The surface this nanobody covers is mostly β-strand, with a few adjoining loops, and mixes tyrosines with acidic, basic and other side chains. It belongs to a DUF4177 domain-containing protein from Spartinivicinus.

Target sequence: MHKIVYTSIKTITVLLLFITPFAQAHDSVQELAYCEAEPDGRNPDCYNISDRRRINSNLRDMLDDGWQLTSVVANSTTGLNYFYFTRLRE

Starting nanobody: EVQLVESGGGLVQPGGSLRLSCAASGRDFSSYNMGWFRQAPGKGRELVASIRAASGSTYYPDSVEGRFTISRDNAKRMVYLQMNSLRAEDTAVYYCAARDPLDPALIYAYWGQGTQVTVSS

Backbone model:
Amino acid sequence: MHKIVYTSIKTITVLLLFITPFAQAHDSVQELAYCEAEPDGRNPDCYNISDRRRINSNLRDMLDDGWQLTSVVANSTTGLNYFYFTRLRE
Amino acid sequence: EVQLVESGGGLVQPGGSLRLSCAASGRDFSSYNMGWFRQAPGKGRELVASIRAASGSTYYPDSVEGRFTISRDNAKRMVYLQMNSLRAEDTAVYYCAARDPLDPALIYAYWGQGTQVTVSS
């Protein structure tokens, strides 16, 4: 009876130890994207900079896909506005 | 990398028309945003037309809006600038340039050697 109780307690302790050290292994990955558009937001072209791929989306679809708008910057050399987005990815 | 070669410059009278061509070589031409710039003597380079790869959207500054038209042909790897109603102030060296929209620097990194346009009576 004593051996069965100690074996069960030790098994639970080992499981808890494996769970607690694992908390640092699940960092979120920040993704960066931007859209360039006419100053009024028309004709956006969007790109995921983190994976270097085009996003076939408009500004509304970026928000619906979990992107958060962080800044809008005008660029006088290109004549366009730049909409920067971030998103967390697991 | 992209290599760019302009052609079609020359002498034209005021009110005339001229069509510039830019032949592109290298990878991924269809994914580059393209622009035409000009530089008059003693002045900086200025954008006069751009065309984006993804949307095909074009941009023109006020000084050429309604007179200049940019177009591209991805199958032939060509960019064109149609210049109408030319004025003496359009006299400059014209450059074709490319930028990779996946490069976060957002600069035109590739340039041709330029073609001279002279508008004079």
């Amino acid at each position: 009876m004593h051996k069965i109780v100690y074996t069960s307690i030790k098994t639970i302790t080992v499981l808890l130890l494996f769970i607690t050290p694992f908390a640092q292994a699940h960092d979120s990955v920040q993704e960066l994207a931007y859209c360039e558009a006419e100053p009024d937001g028309r004709n956006p072209d969007c790109y995921n900079i983190s994976d270097r791929r085009r996003i076939n989306s408009n500004l509304r679809d970026m928000l619906d896909d979990g992107w958060q708008l962080t800044s809008v910057v005008a660029n006088s050399t290109t004549g366009l506005n730049y909409f920067y987005f971030t998103r967390l990815r697991e | 990398e992209v290599q760019l070669v302009e052609s079609g410059g020359g002498l034209v009278q005021p009110g005339g028309s001229l069509r510039l061509s830019c032949a592109a070589s290298g990878r991924d031409f269809s994914s580059y945003n393209m622009g035409w710039f000009r530089q008059a003597p003693g002045k900086g380079r200025e954008l006069v037309a751009s065309i984006r790869a993804a949307s095909g959207s074009t941009y023109y500054p006020d000084s050429v809006e309604g007179r200049f038209t940019i177009s591209r042909d991805n199958a032939k790897r060509m960019v064109y600038l149609q210049m109408n109603s030319l004025r003496a102030e359009d006299t400059a060296v014209y450059y074709c340039a490319a930028r990779d929209p996946l490069d976060p620097a957002l600069i035109y990194a590739y340039w041709g050697q330029g073609t001279q346009v002279t508008v004079s009576s």

Every structure and change in binding described here is predicted, not measured. Residues are numbered sequentially along each chain, not by an antibody scheme. Each step mutates the working design, the best binder so far.

We begin with R99Y in CDR3, where the arginine forms a salt bridge with target E36 and a hydrogen bond with target Y82. Does the variant gain or lose affinity? It is predicted to gain, and becomes the working design. The tyrosine hydrogen-bonds to both partners and rests against E36, while binder D103 gains a salt bridge to target R52. A polar ring apparently suits this spot better than a charge.

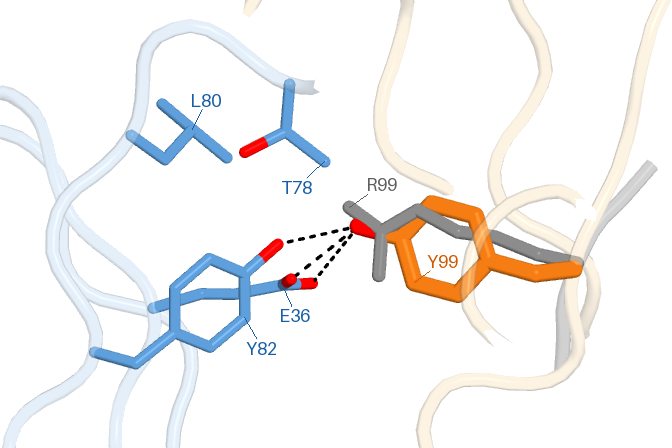
R99Y beside target E36 and Y82, with the old side chain gray, the new one orange and target residues blue. Here and below, any dashes link polar atoms that lie close in one sampled model; a bond that most other predictions lack is treated as absent in the text.

R52L replaces a CDR2 arginine that salt-bridges target D45 and hydrogen-bonds to the target backbone at E36 and N43. Does this make a better or a worse binder? A far worse one, by prediction. Leucine touches target E36, D45 and L80, but packing probably cannot replace the lost polar bonds.

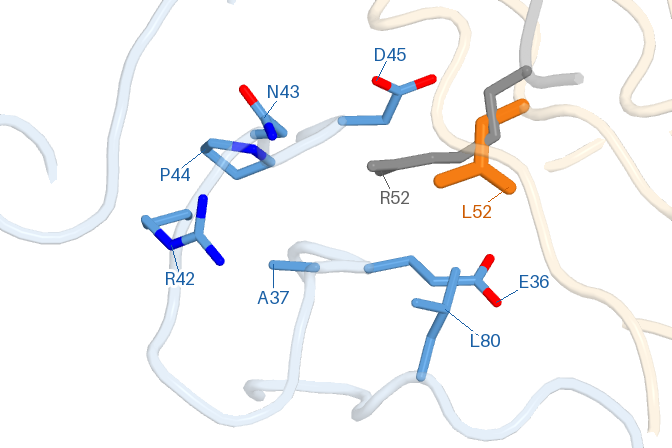
R52L near target E36, N43, D45 and L80.

N33Y enlarges a CDR1 residue that hydrogen-bonds to target E36. Is binding preserved? No, predicted binding falls sharply. No reliable pose emerges, so we can only suspect that the ring is too bulky.

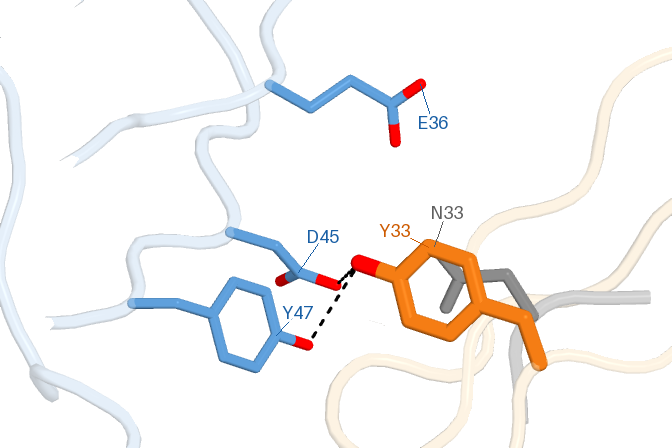
N33Y near target E36, D45 and Y47.

P104F and I107A alter CDR3, where the proline lies against target Y34 and I49, and the isoleucine against target Y82. Is the variant better, worse or the same? Its computed binding is worse. Phenylalanine adds target L32 and Y84 to the proline's partners, while alanine makes no lasting contact. Losing proline's rigidity or isoleucine's packing may outweigh the added surface.

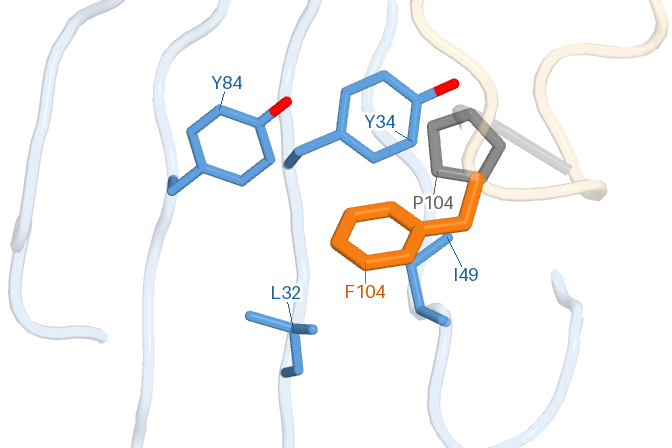
P104F among target L32, Y34, I49 and Y84.

Y59K changes a CDR2 tyrosine that grazes target T78 and G79. With it comes L102K in CDR3, where leucine packs against target Y47 and R52 and bonds to the latter through its backbone. Might the pair bind more poorly? No, it is expected to bind better, and both mutations are kept. Binder K59 forms a salt bridge with target E38, while binder K102 keeps the packing but loses the hydrogen bond and sits near the like-charged target R52. The new bridge is a plausible source of the gain, though neither mutation is tested alone.

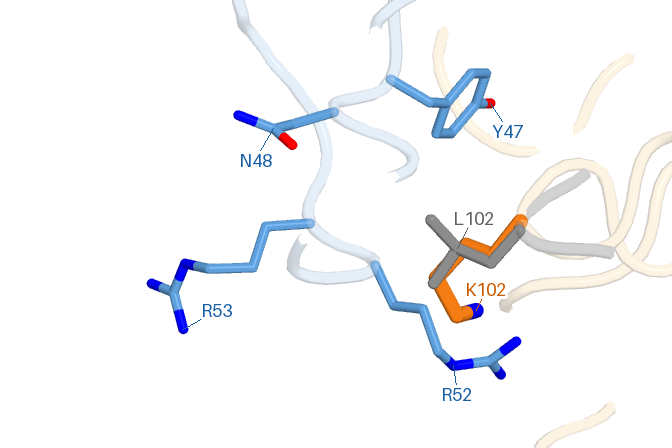
L102K beside target Y47 and R52.

L106G and A109F change CDR3 residues with no lasting hold on the target. Is affinity gained or lost? Neither: predicted affinity is about the same, and the working design stays. The glycine's backbone bonds to target N75, as does that of binder A105, while the phenylalanine finds no partner. Packing lost at target E38, T78 and Y82 may offset the new bonds.

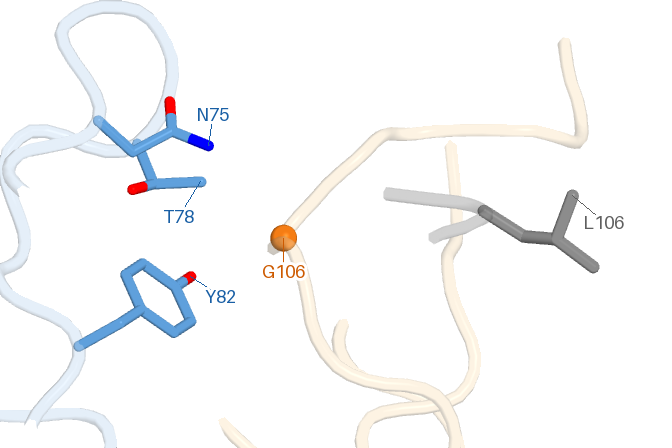
L106G near target N75, T78 and Y82, with the old binder laid onto the new pose.

N33D and R52K replace the asparagine bonded to target E36 and the arginine that grips target E36, N43 and D45. Is the result a better or a worse binder? Far worse, the prediction says, with no dependable pose. Aspartate may repel target E36, and lysine, though positive, lacks arginine's spread of hydrogen-bond donors.

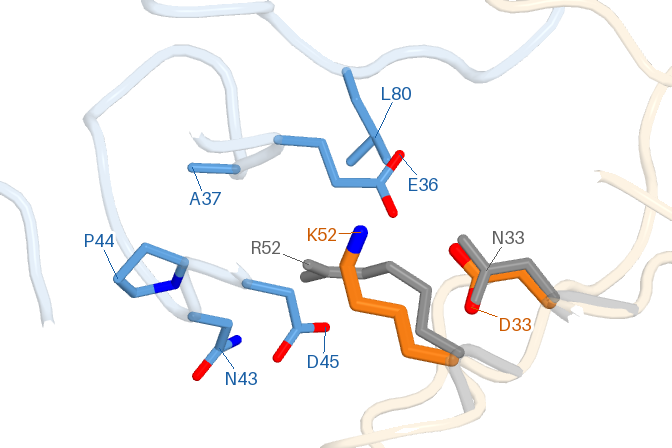
R52K and N33D near target E36, N43 and D45, laid onto the earlier pose.

R52Y and S55Y replace CDR2 residues that both hold target D45, the serine through backbone and side-chain hydrogen bonds. Does binding survive? Modelled binding is greatly reduced, and the binder's placement is uncertain. The rings may crowd the aspartate while depriving it of a positive partner.

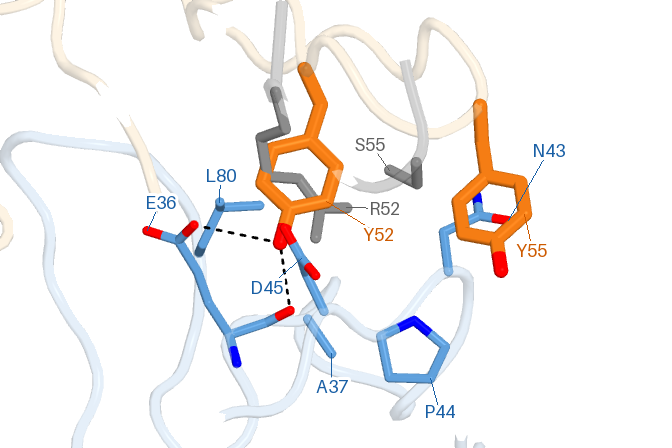
R52Y and S55Y near target E36, N43 and D45.

R52L returns, now alongside K59 and K102, again removing the arginine's bonds to target E36, N43 and D45. Is it better than, worse than or equal to the working design? It is predicted to be far worse, this time without a trustworthy pose. The added bridge to target E38 apparently cannot compensate.

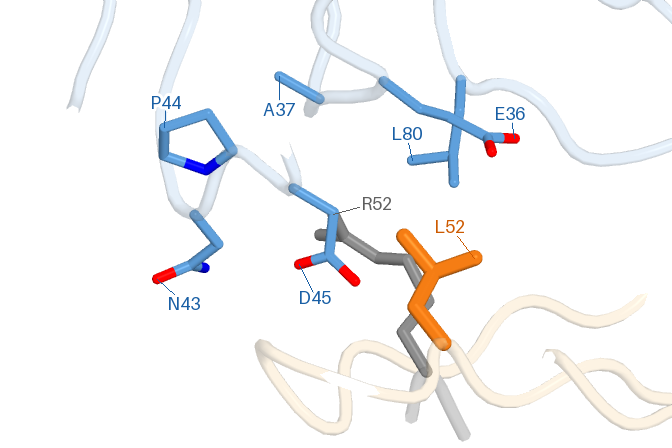
R52L near target E36, N43, D45 and L80.

R52S and S55N put neutral polar side chains at the two positions bonded to target D45. Might binding be poorer? Yes, much poorer binding is expected. The pose is unresolved, but serine probably lacks both the reach and the charge to stand in for arginine.

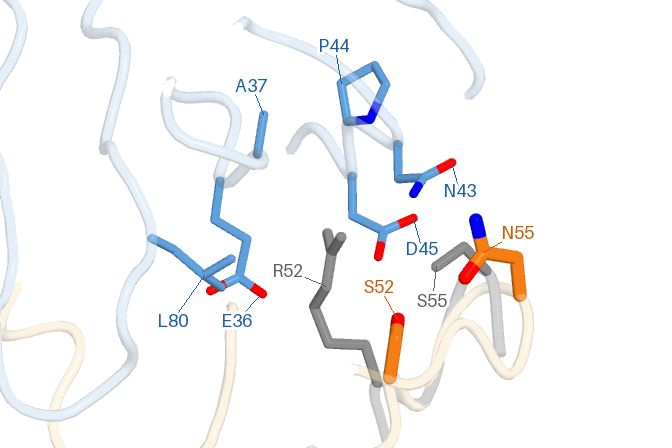
R52S and S55N near target N43 and D45, laid onto the earlier pose.

Y99M removes the hydroxyl bonded to target E36 and Y82. Its companion, P101Y, replaces a proline that rests on target Y47 and bonds through its backbone to target Y34. Does affinity rise or fall? Predicted affinity falls steeply, and no convincing complex forms. Lost hydrogen bonds or a reshaped CDR3 could each be responsible.

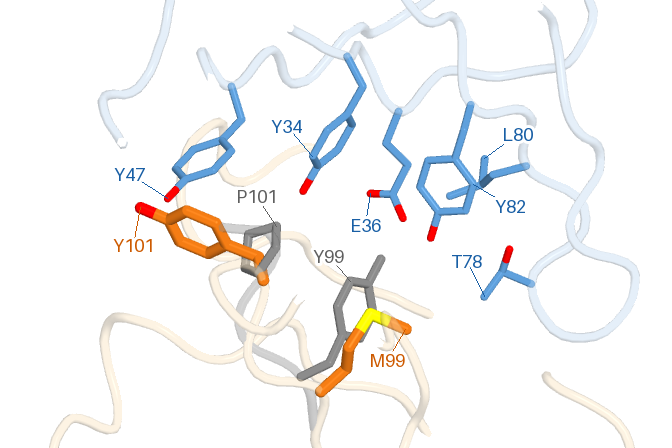
P101Y and Y99M among target Y34, E36, Y47 and Y82.

S55N and P104L change the serine bonded to target D45 and the proline against target Y34. Do they make a better or a worse binder? A much worse one in the model. Asparagine bonds to the backbone of target N43 instead, and binder R52 loses its salt bridge to target D45. Leucine still touches target Y34 and reaches I49, so the disruption around D45 seems the likelier cause, although framework contacts with target T77 and T78 also vanish.

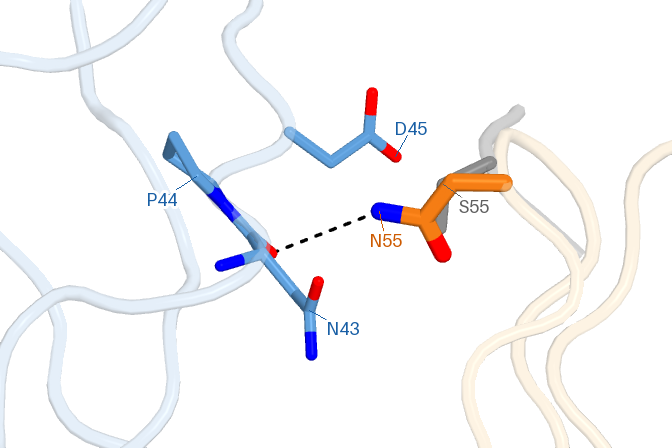
S55N beside target N43, P44 and D45.

Y99F drops the hydroxyl that bonds to target E36 and Y82, and K102D reverses a charge lying against target Y47 and R52. Is binding maintained? No, it is predicted to drop heavily, leaving no reliable pose. An acid might have attracted target R52, so the missing hydroxyl is a suspect, but the effects cannot be separated.

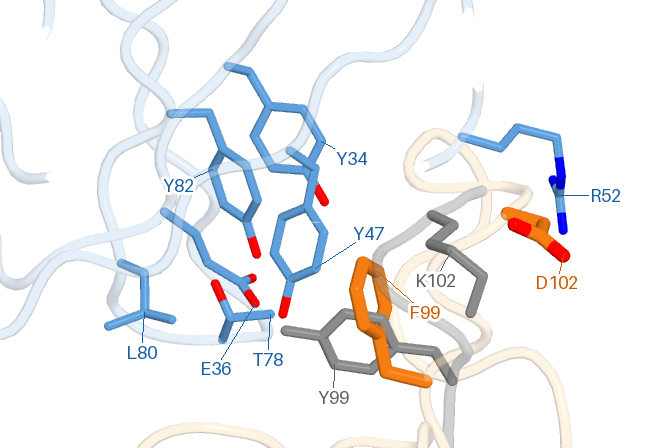
K102D and Y99F near target E36, Y47, R52 and Y82, laid onto the earlier pose.

A105G and L106G strip the side chains from neighbouring CDR3 residues, neither in steady contact with the target. Is this better, worse or the same? Predicted binding is better, and both glycines join the working design. Each backbone bonds to target N75, and binder P104 gains packing on target I49 and Y84, though some packing elsewhere is lost. The flexible pair may let the loop settle closer to the strands.

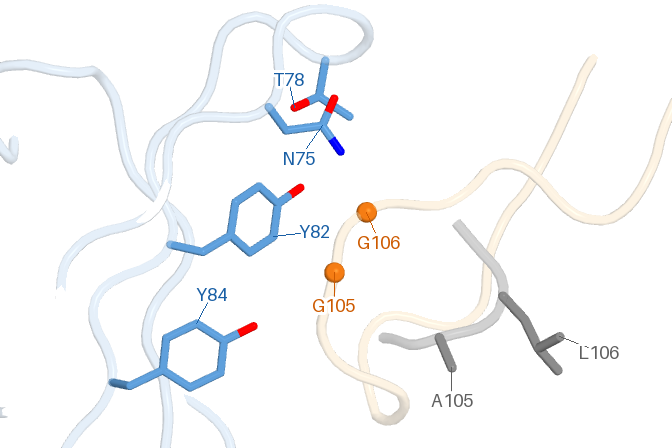
A105G and L106G near target N75, Y82 and Y84, with the old binder laid onto the new pose.

K59R swaps the lysine that salt-bridges target E38 and touches target G79. Might it bind more weakly? No, similar binding is expected, and lysine stays. Arginine keeps the bridge and adds bonds to the target backbone at T78 and G79. The contacts do not explain why these bring no gain.

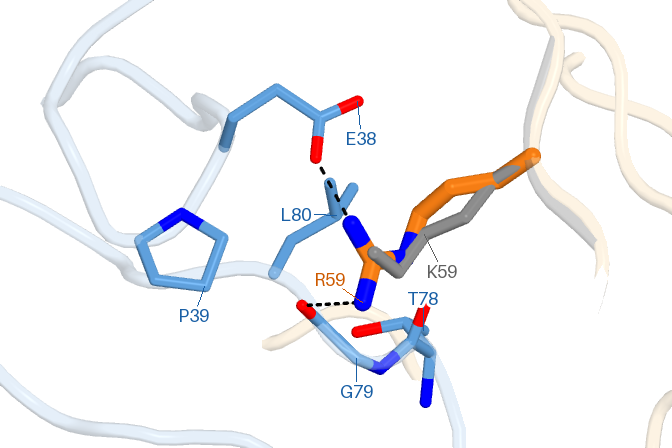
K59R near target E38, T78 and G79, with the old binder laid onto the new pose.

G106E replaces a glycine whose backbone bonds to target N75, and A109F an alanine with no regular partner. Does the variant gain or lose affinity? It is predicted to lose. Neither new residue holds the target, and binder positions 105 and 106 both release target N75. Since A109F also appeared in a neutral pair, glutamate is the likelier cause, perhaps by disfavouring the loop shape that glycine allows.

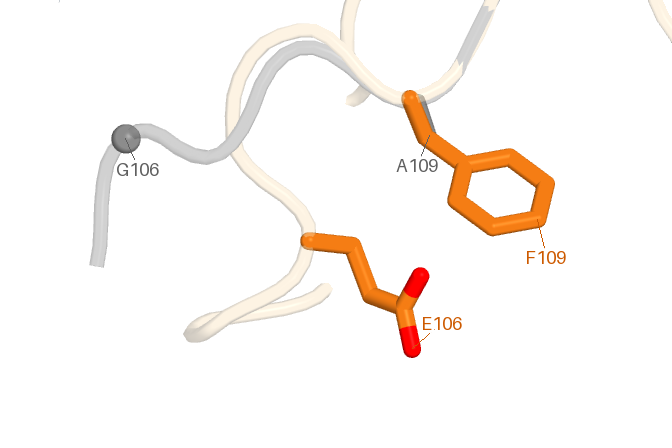
G106E and A109F, with the old binder laid onto the new pose.

R52S shortens the binder arginine bonded to target E36, N43 and D45, while K102E turns the lysine beside the target's own R52 into an acid. Is this a better or a worse binder? It is computed to be far worse, with no credible pose. Any new attraction at position 102 seems unable to make up for the missing arginine.

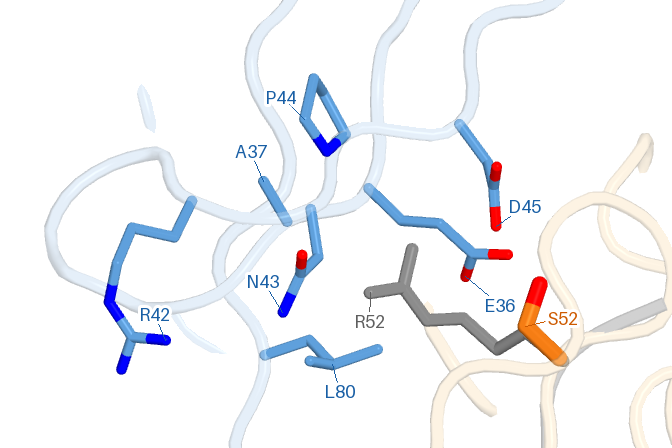
R52S near target E36, N43 and D45, laid onto the earlier pose.

R52N and K59T neutralize the residues that salt-bridge target D45 and E38, respectively. Is binding preserved? No, predicted binding is much weaker, and the binder cannot be placed with confidence. Both target acids presumably lose their positive partners.

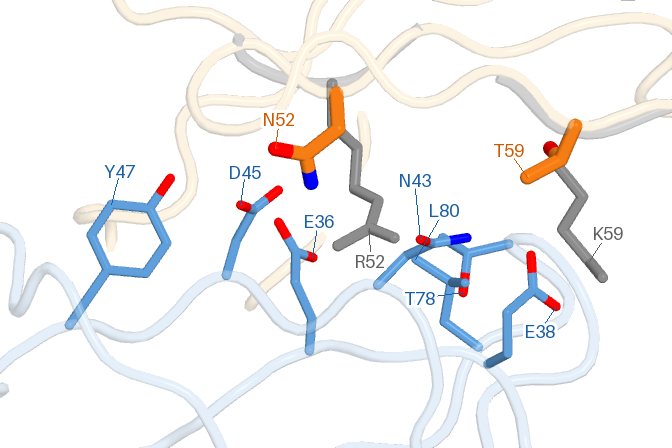
R52N and K59T near target E36, E38, N43 and D45.

The best design overall carries R99Y, Y59K, L102K, A105G and L106G. It is predicted to bind far better than the start, with a confidently modelled interface.

Final nanobody: EVQLVESGGGLVQPGGSLRLSCAASGRDFSSYNMGWFRQAPGKGRELVASIRAASGSTKYPDSVEGRFTISRDNAKRMVYLQMNSLRAEDTAVYYCAAYDPKDPGGIYAYWGQGTQVTVSS

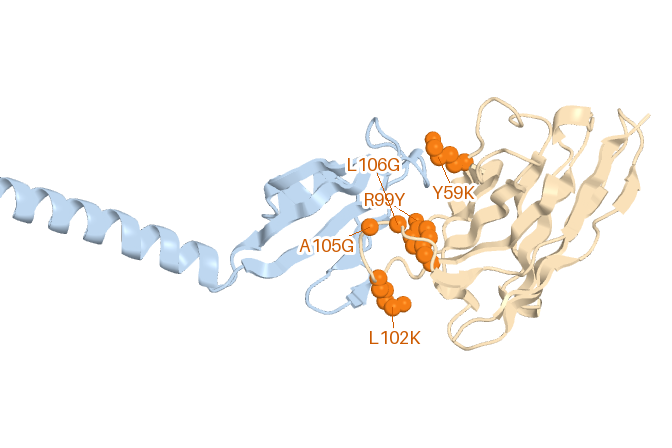
The whole final complex, with the target pale blue, the binder pale orange and side chains that differ from the start as orange spheres.

The predictions favor a binder that meets the target's acids with well-placed donors and positive charges. Binder R52 and S55 hold target D45, binder N33 and Y99 hydrogen-bond to target E36, and either lysine or arginine at 59 pairs with target E38. In CDR3, they favor prolines at 101 and 104 against the target's tyrosines and glycines at 105 and 106 beside target N75. Binder D100 and D103 pair with target R52, though neither is tested, and lysine at 102 is at least tolerated.

Above all, the predictions argue against replacing binder R52, since every variant lacking it fares far worse. They also disfavor a bulky ring at 33 and, on the evidence of paired mutations only, asparagine at 55, loss of the hydroxyl at 99, larger residues in place of the prolines and glutamate at 106.